Engineer: The target is the B5 domain of the phenylalanine--tRNA ligase beta subunit from Porphyromonas gingivalis: LKPHLISLSFEKVNSVIGRTIEPEMVRSILNSLEIRISKEEDGVMTLEVPRYRTDVTRDVDVIEEIMRIYGYNQVEL

The starting antibody Fv, numbered sequentially along each of its heavy (HC) and light (LC) chains, is: VH: QVQLVQSGAEVKKPGASVKVSCKASGYTFTDYDMNWVRQATGQGLEWMGWIHIGSGRTGYAQKFQGRVTMTRNTSISTAYMELSSLRSEDTAVYYCARDNEDYSGVAADYWGQGTTVTVSS VL: QSVLTQPPSVSAAPGQKVTISCSGSSSILKFFEFSWYQQLPGTAPKLLIYDDNKRPSGIPDRFSGSKSGTSATLGITGLQTGDEADYYCGTLDFSQGRSVVFGGGTKLTVL

A model of the two together, with the target as the first chain:
């Protein structure tokens, strides 16, 4: 089975979440979700999402996951 | 072909709870999210929350946080919405509505017929 | 929380064209696709437009949608008396987590 391919910009992540998140933090969060960045070009990532994540099929679904992990990390500190 | 059939009308007293069911057919139930939306008489549509059917994860509108619970039973392709501590302002028609995850954006492509919930003393 | 503002009502004669606006309050909405719903009296809403400007199967091409910035527009040409209904826009909002917001609705009267 092929992974889901999703296009997502760092600009959209930051704007939607309402905070500028360091790119390395975004990459770290994606890595923790087993989401591979196969390409980064002009601030846009091409993401490979594991097939078992049936709840992550659109870029806004990835943003929701980033928001959840990012907010969770802020609380646990 | 896609069909969402909801449970029948309910009359409740303030302080009670109501649980509305939504039975899905004609598609793979676990592949799509389910929204719950309500509409008071003469009013607009009000989003209450959603549930990802496959995982059971939920997200609720802030207004309903603490009073609403959305669940599902995948073996019978049925989603549920339970609203507790009912008030007269909760009198409305409650809809389940499927989010089509093949679209780029969020859009509800099929809706249940609606369940009227009346809250009166 | 993002707000979608629609005119409360619009009207036109059979055969004419109307547009229904949906104005978003927040700059975040430029990143999200709009949907449009028709609600005939006494019935559940029905999807007319998804992804700003696309029609599901079975929706005639006299219904059209567009988006500019944080605002969306529904166009209806060749008005028929059967188009008399309430119309709602909807989109994604993230101001309090992932959520959906609807416009207040527009009553279309065909005179």
């Amino acid at each position: 089975l092929k992974p889901h391919l999703i296009s997502l910009s760092f600009e959209k992540v930051n704007s939607v979440i309402g905070r500028t998140i360091e790119p390395e933090m975004v990459r770290s969060i994606l890595n923790s979700l087993e989401i591979r960045i196969s390409k980064e070009e002009d601030g846009v990532m091409t993401l490979e999402v594991p097939r078992y994540r049936t709840d992550v099929t659109r870029d806004v679904d990835v943003i929701e996951e980033i928001m959840r992990i990012y907010g969770y990390n802020q609380v646990e500190l | 072909q896609v069909q969402l059939v909801q449970s029948g009308a309910e009359v409740k007293k303030p302080g009670a709870s109501v649980k509305v069911s939504c039975k899905a057919s004609g598609y793979t139930f676990t592949d799509y999210d389910m929204n719950w939306v309500r509409q008071a008489t003469g009013q607009g549509l009000e989003w209450m929350g959603w549930i990802h059917i496959g995982s059971g994860r939920t997200g609720y509108a802030q207004k309903f946080q603490g009073r609403v619970t959305m669940t599902r039973n995948t073996s019978i392709s049925t989603a549920y919405m339970e609203l507790s501590s009912l008030r007269s302002e909760d009198t409305a028609v409650y809809y389940c509505a499927r989010d089509n995850e093949d679209y780029s954006g969020v859009a509800a492509d099929y809706w249940g017929q609606g369940t009227t919930v009346t809250v009166s003393s | 929380q993002s707000v979608l503002t629609q005119p409360p009502s619009v009207s036109a004669a059979p055969g004419q064209k109307v547009t229904i606006s949906c104005s978003g309050s927040s700059s975040i909405l430029k990143f999200f696709e709009f949907s449009w719903y028709q609600q005939l009296p006494g019935t559940a809403p029905k999807l007319l437009i998804y992804d700003d400007n696309k029609r599901p199967s079975g929706i005639p091409d006299r219904f059209s949608g567009s988006k500019s910035g944080t605002s969306a527009t529904l166009g209806i040409t060749g008005l028929q008396t059967g188009d008399e209904a309430d119309y709602y826009c909807g989109t994604l909002d993230f101001s309090q987590g992932r959520s959906v917001v609807f416009g207040g609705g527009t009553k279309l009267t065909v005179l």

Analyst: Every structure and every effect on binding here is a computed prediction rather than a measurement.

Engineer: The first trial is HC H52→N, in CDR-H2. The histidine rests against target T54 and D55 and hydrogen-bonds to their backbone. What happens?

Analyst: Predicted binding is about the same, so the starting design stays the parent. Asparagine hydrogen-bonds to the backbone and side chain of target T54 and still touches D55. The smaller polar group seems to cover much of the histidine's role.

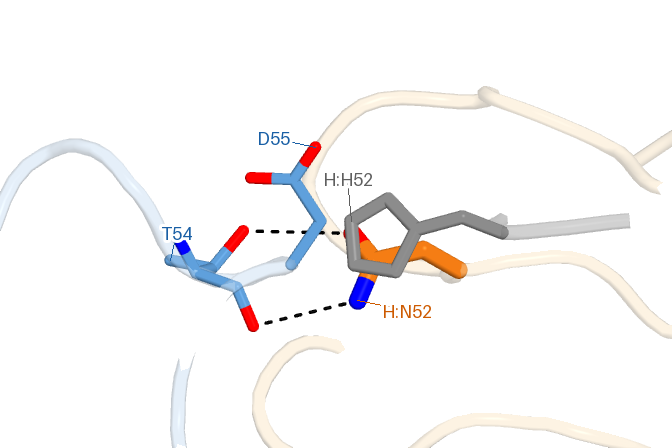
HC H52→N beside target T54 and D55, with the old side chain gray, the new one orange and target residues blue. In every panel, a dashed line is a polar contact in that particular model; a bond that most other predictions lack is treated as absent in the text.

Engineer: In CDR-H3, HC D99 forms a salt bridge with target R58. What does HC D99→Y do?

Analyst: It is predicted to impair binding slightly and is dropped. Tyrosine finds no lasting contact with the target. HC E101 takes up a salt bridge with target R58, which may soften the loss of the original charge pair.

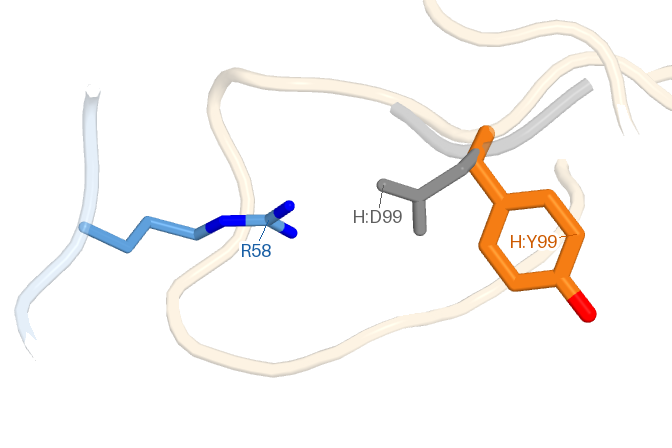
HC D99→Y with target R58.

Engineer: And HC D99→E, at that same salt bridge?

Analyst: Binding is expected to hold about level, and the parent stands. Glutamate keeps the bridge to target R58 and HC E101 joins it, while LC R98 loses its bridge to target D61. Taken with the tyrosine result, this suggests that negative charge matters more here than exact length.

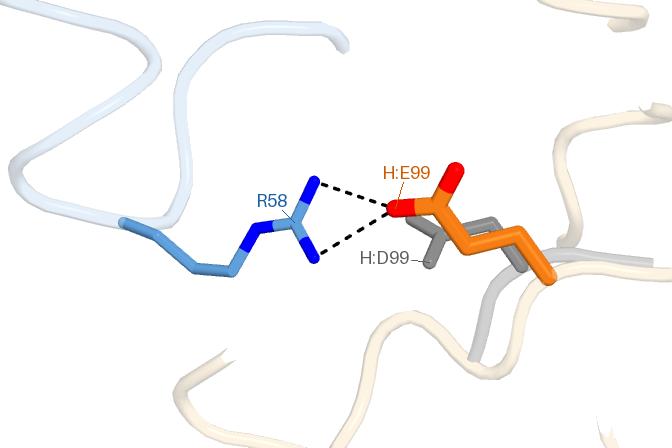
HC D99→E with target R58.

Engineer: HC E101, also in CDR-H3, only grazes target T54, T57 and R58. How does HC E101→H fare?

Analyst: The change is predicted to improve binding, and this design becomes the parent. Histidine lies against target D55, T57 and R58, and hydrogen-bonds to T57 through both its backbone and its side chain. A polar ring probably fits this loop better than a carboxylate, which brings negative charge toward target D55.

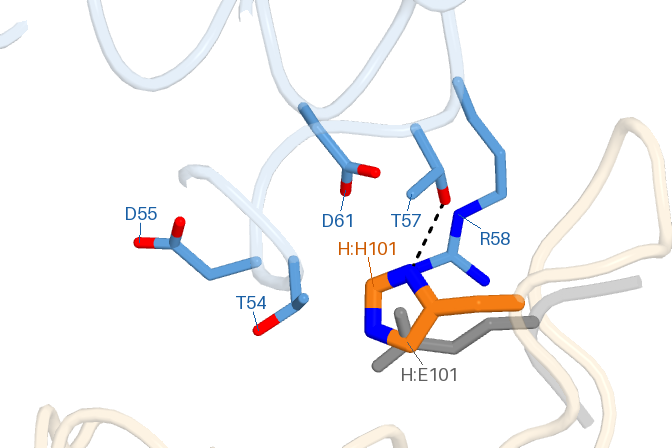
HC E101→H among target T54, D55, T57, R58 and D61.

Engineer: Next is HC H101→G, replacing the ring that lies on target D55, T57 and R58.

Analyst: That is predicted to impair binding, so histidine stays. Glycine keeps only the backbone hydrogen bond to target T57, and elsewhere HC R57 loses its salt bridge to target E65. The side chain's packing and hydrogen bonding appear to supply something the backbone alone cannot.

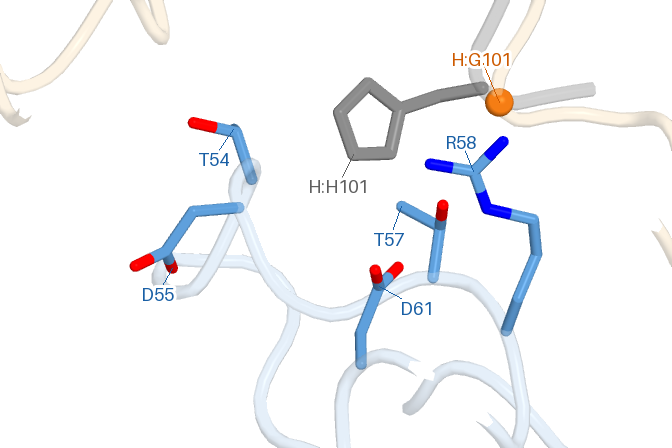
HC H101→G with target T54, D55, T57, R58 and D61.

Engineer: In CDR-L1, LC I28 sits against target V16. What about LC I28→L?

Analyst: There is little predicted difference, and the parent keeps isoleucine. Leucine touches target S15 instead, and among other shifts HC R57 trades its bridge with target E65 for one with E64. This edge of the target helix seems to accept either aliphatic shape.

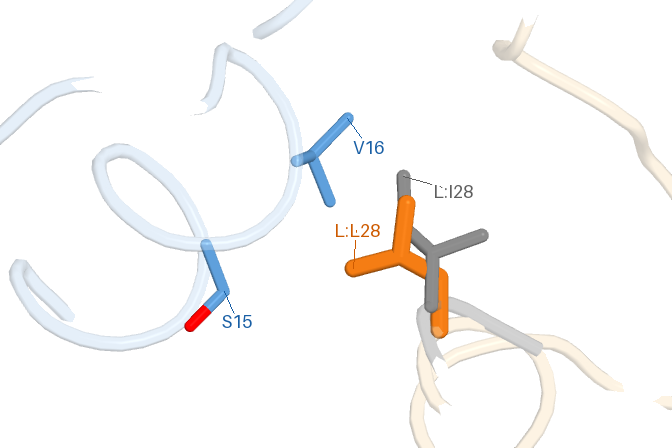
LC I28→L beside target S15 and V16.

Engineer: HC Y32, in CDR-H1, has no consistent contact with the target. What comes of HC Y32→H?

Analyst: It is predicted to improve binding and is carried forward. Histidine makes no consistent contact either, though the backbone of nearby HC T30 gains a hydrogen bond to target T54. The loop may settle differently, but no direct contact explains the gain.

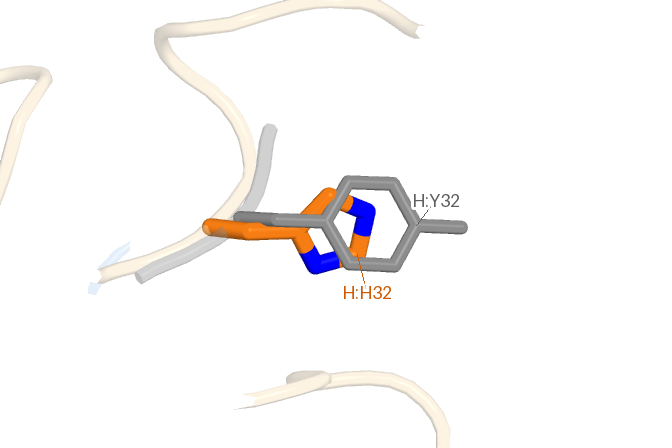
HC Y32→H, with no target residue close enough to be drawn.

Engineer: In this parent, HC H52 simply rests against target D55. What does HC H52→D do?

Analyst: It is predicted to impair binding greatly, and histidine is retained. Aspartate still touches target D55, putting negative charges side by side. The hydrogen bonds from HC T30 to target T54 and from HC H101 to target R58 also disappear. Since the similarly sized but neutral asparagine is tolerated in the starting design, repulsion is the likely cause.

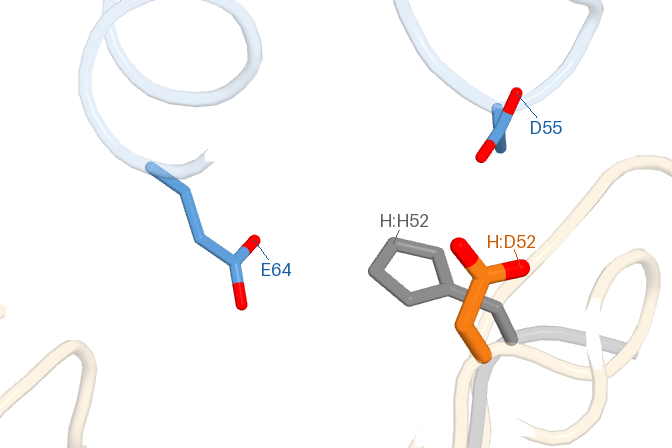
HC H52→D with target D55 and E64.

Engineer: HC H101→G comes up again, now in the parent carrying HC H32. Here HC H101 lies on target D55, T57 and R58 and hydrogen-bonds to T57, R58 and D61.

Analyst: This time it is predicted to impair binding severely, so the parent stands. Again the position keeps only its backbone bond to target T57. The histidine has a wider hydrogen-bond network in this parent, which may be why removing it costs more.

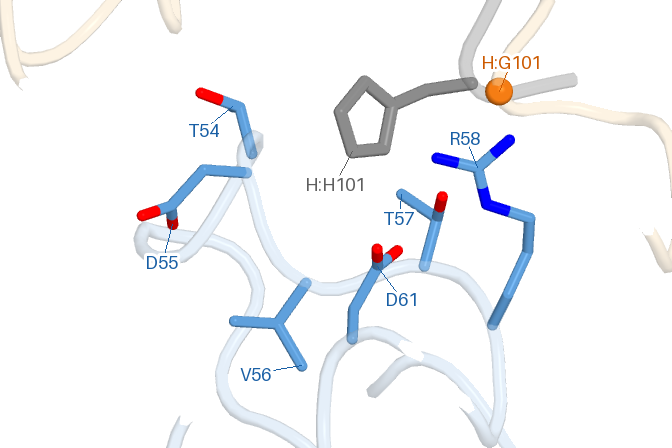
HC H101→G beside target T54 through R58 and D61.

Engineer: What about HC R57→Y + LC G97→W? In this parent the CDR-H2 arginine sits near the like-charged target R68, and the CDR-L3 glycine just brushes target M67.

Analyst: Together they are predicted to impair binding greatly, and neither is kept. Tryptophan lies against target M67 and R68, while tyrosine hardly reaches target D55. HC T30 loses its bond to target T54, and LC F31 leaves target V16. Losing a positive charge near the target's acidic residues could be costly, as could putting bulk in place of a flexible glycine, but the trial cannot separate the two.

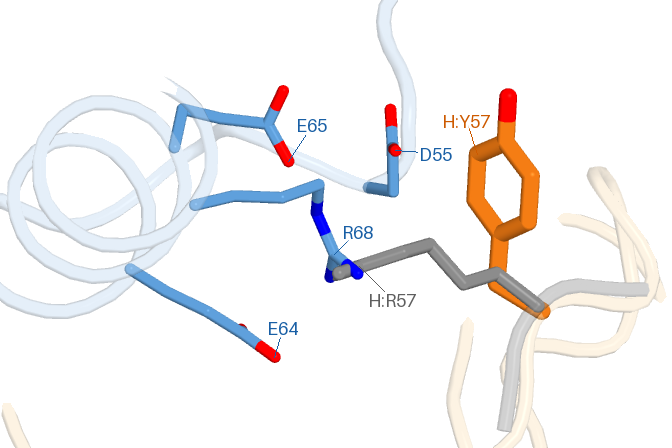
HC R57→Y with target D55, E64, E65 and R68.

Engineer: Then comes HC W50→R + HC G105→Y. The CDR-H2 tryptophan leans on target E64, and the CDR-H3 glycine has only a glancing contact with target R58.

Analyst: This pair is predicted to improve binding, and both changes enter the parent. Arginine forms a salt bridge with target E64, and the tyrosine's backbone hydrogen-bonds to target R58. HC V106 now rests on that same arginine, and HC H52 gains a bond to the backbone of target T54 as HC T30 loses its bond to that residue. Charge pairing and a closer fit around target R58 are both plausible reasons, so neither change gets sole credit.

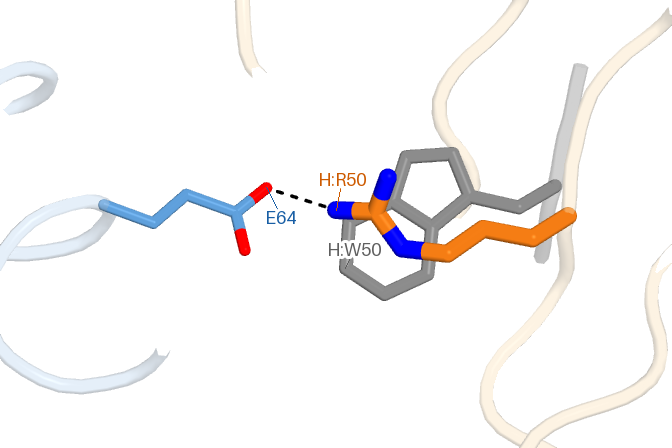
HC W50→R with target E64.

Engineer: HC R57 now bridges to target D55 and E65, while lying near the positive target R53 and R68. How does HC R57→K compare?

Analyst: Predicted binding is essentially unchanged, and arginine stays. Lysine keeps those salt bridges, touches target D55 and remains near target R53. Either positive side chain appears able to serve these acids.

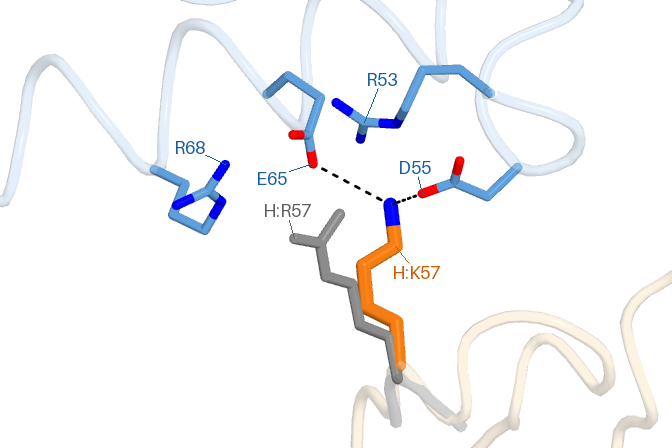
HC R57→K among target R53, D55, E65 and R68.

Engineer: And HC R50→Y, where the arginine pairs with target E64?

Analyst: It is predicted to impair binding slightly, so the parent is kept. Tyrosine hydrogen-bonds to target E64 and R68. Elsewhere LC R98 loses its bridges to target D61 and E64, while HC D33 gains one to target R58. The new interactions probably make up for much of the lost charge pairing, though not all.

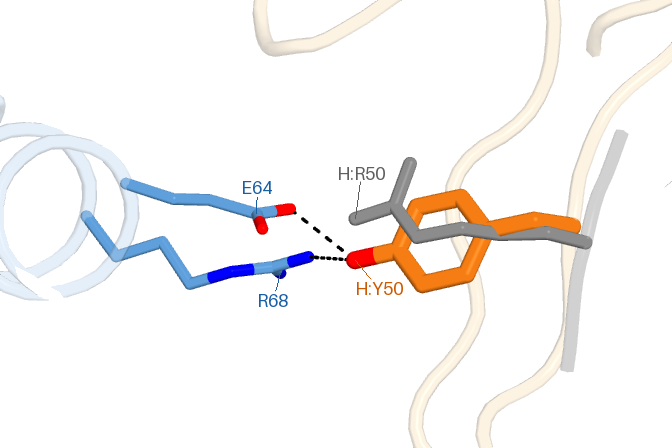
HC R50→Y with target E64 and R68.

Engineer: In CDR-L3, LC F94 nestles among target V16, V60, I63, E64 and M67. What does LC F94→Y do?

Analyst: The change is predicted to impair binding and is set aside. Tyrosine keeps most of the packing, but its contact with target V60 becomes a hydrogen bond to the backbone, and it also bonds to the backbone of target E64. LC R98 loses its packing and salt bridge with target E64. The hydroxyl may be a poor fit for this largely hydrophobic patch between helices, despite the bonds it makes.

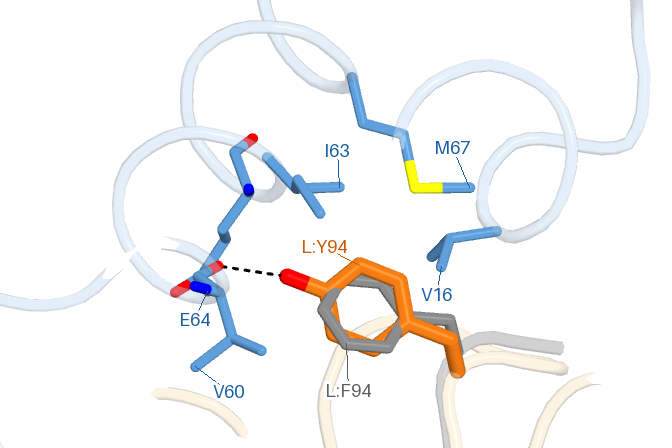
LC F94→Y among target V16, V60, I63, E64 and M67.

Engineer: What about HC H101→N? The histidine currently lies on target D55, T57 and R58 and hydrogen-bonds to T57 and R58.

Analyst: It is predicted to impair binding by a large margin, and histidine remains. Asparagine hydrogen-bonds to target R58 and the backbone of T54, but gives up the packing and the bonds to T57. HC V106 also comes away from target R58. With glutamate and glycine both faring worse than histidine too, the position seems to need a ring's packing together with its hydrogen bonds.

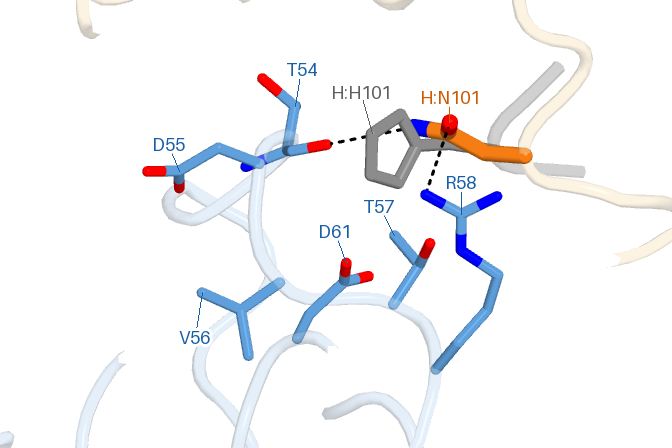
HC H101→N beside target T54 through R58 and D61.

Engineer: Which design is best overall?

Analyst: The one carrying HC Y32→H + HC W50→R + HC E101→H + HC G105→Y, with LC unchanged. This combination is predicted to improve binding greatly over the start, and its interface is modelled with confidence. Its sequence is: VH: QVQLVQSGAEVKKPGASVKVSCKASGYTFTDHDMNWVRQATGQGLEWMGRIHIGSGRTGYAQKFQGRVTMTRNTSISTAYMELSSLRSEDTAVYYCARDNHDYSYVAADYWGQGTTVTVSS VL: QSVLTQPPSVSAAPGQKVTISCSGSSSILKFFEFSWYQQLPGTAPKLLIYDDNKRPSGIPDRFSGSKSGTSATLGITGLQTGDEADYYCGTLDFSQGRSVVFGGGTKLTVL

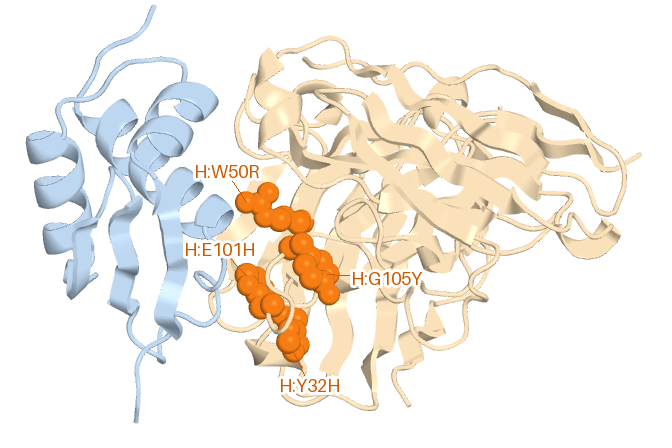
The whole final complex, with the target pale blue, the binder pale orange and the side chains that differ from the start as orange spheres.

Engineer: So what does this target want from a binder?

Analyst: Along the target loop from T54 to R58, the predictions favor polar groups that also pack closely. That means histidine at HC 101, and histidine or the neutral asparagine at HC 52. Target R58 is met by an acid at HC 99, the backbone of HC Y105 and the side chain of HC V106, although HC Y105 is never tested as a change on its own. Histidine is also favored at HC 32, apparently through an indirect effect.

Opposite the target's acids, the favored designs carry positive side chains: arginine at HC 50 for target E64, arginine or lysine at HC 57 for target D55 and E65, and LC R98 for target D61 and E64. The helical patch around target V16 and V60 is covered by hydrophobic residues, with phenylalanine preferred at LC 94. LC F31, F32 and L92 also sit there, though like LC R98 they are never varied.

The predictions argue against aspartate at HC 52 beside target D55, glycine or asparagine at HC 101, tyrosine at LC 94, and the pair HC R57→Y + LC G97→W. More mildly, they disfavor trading the salt bridges at HC 50 or HC 99 for tyrosine.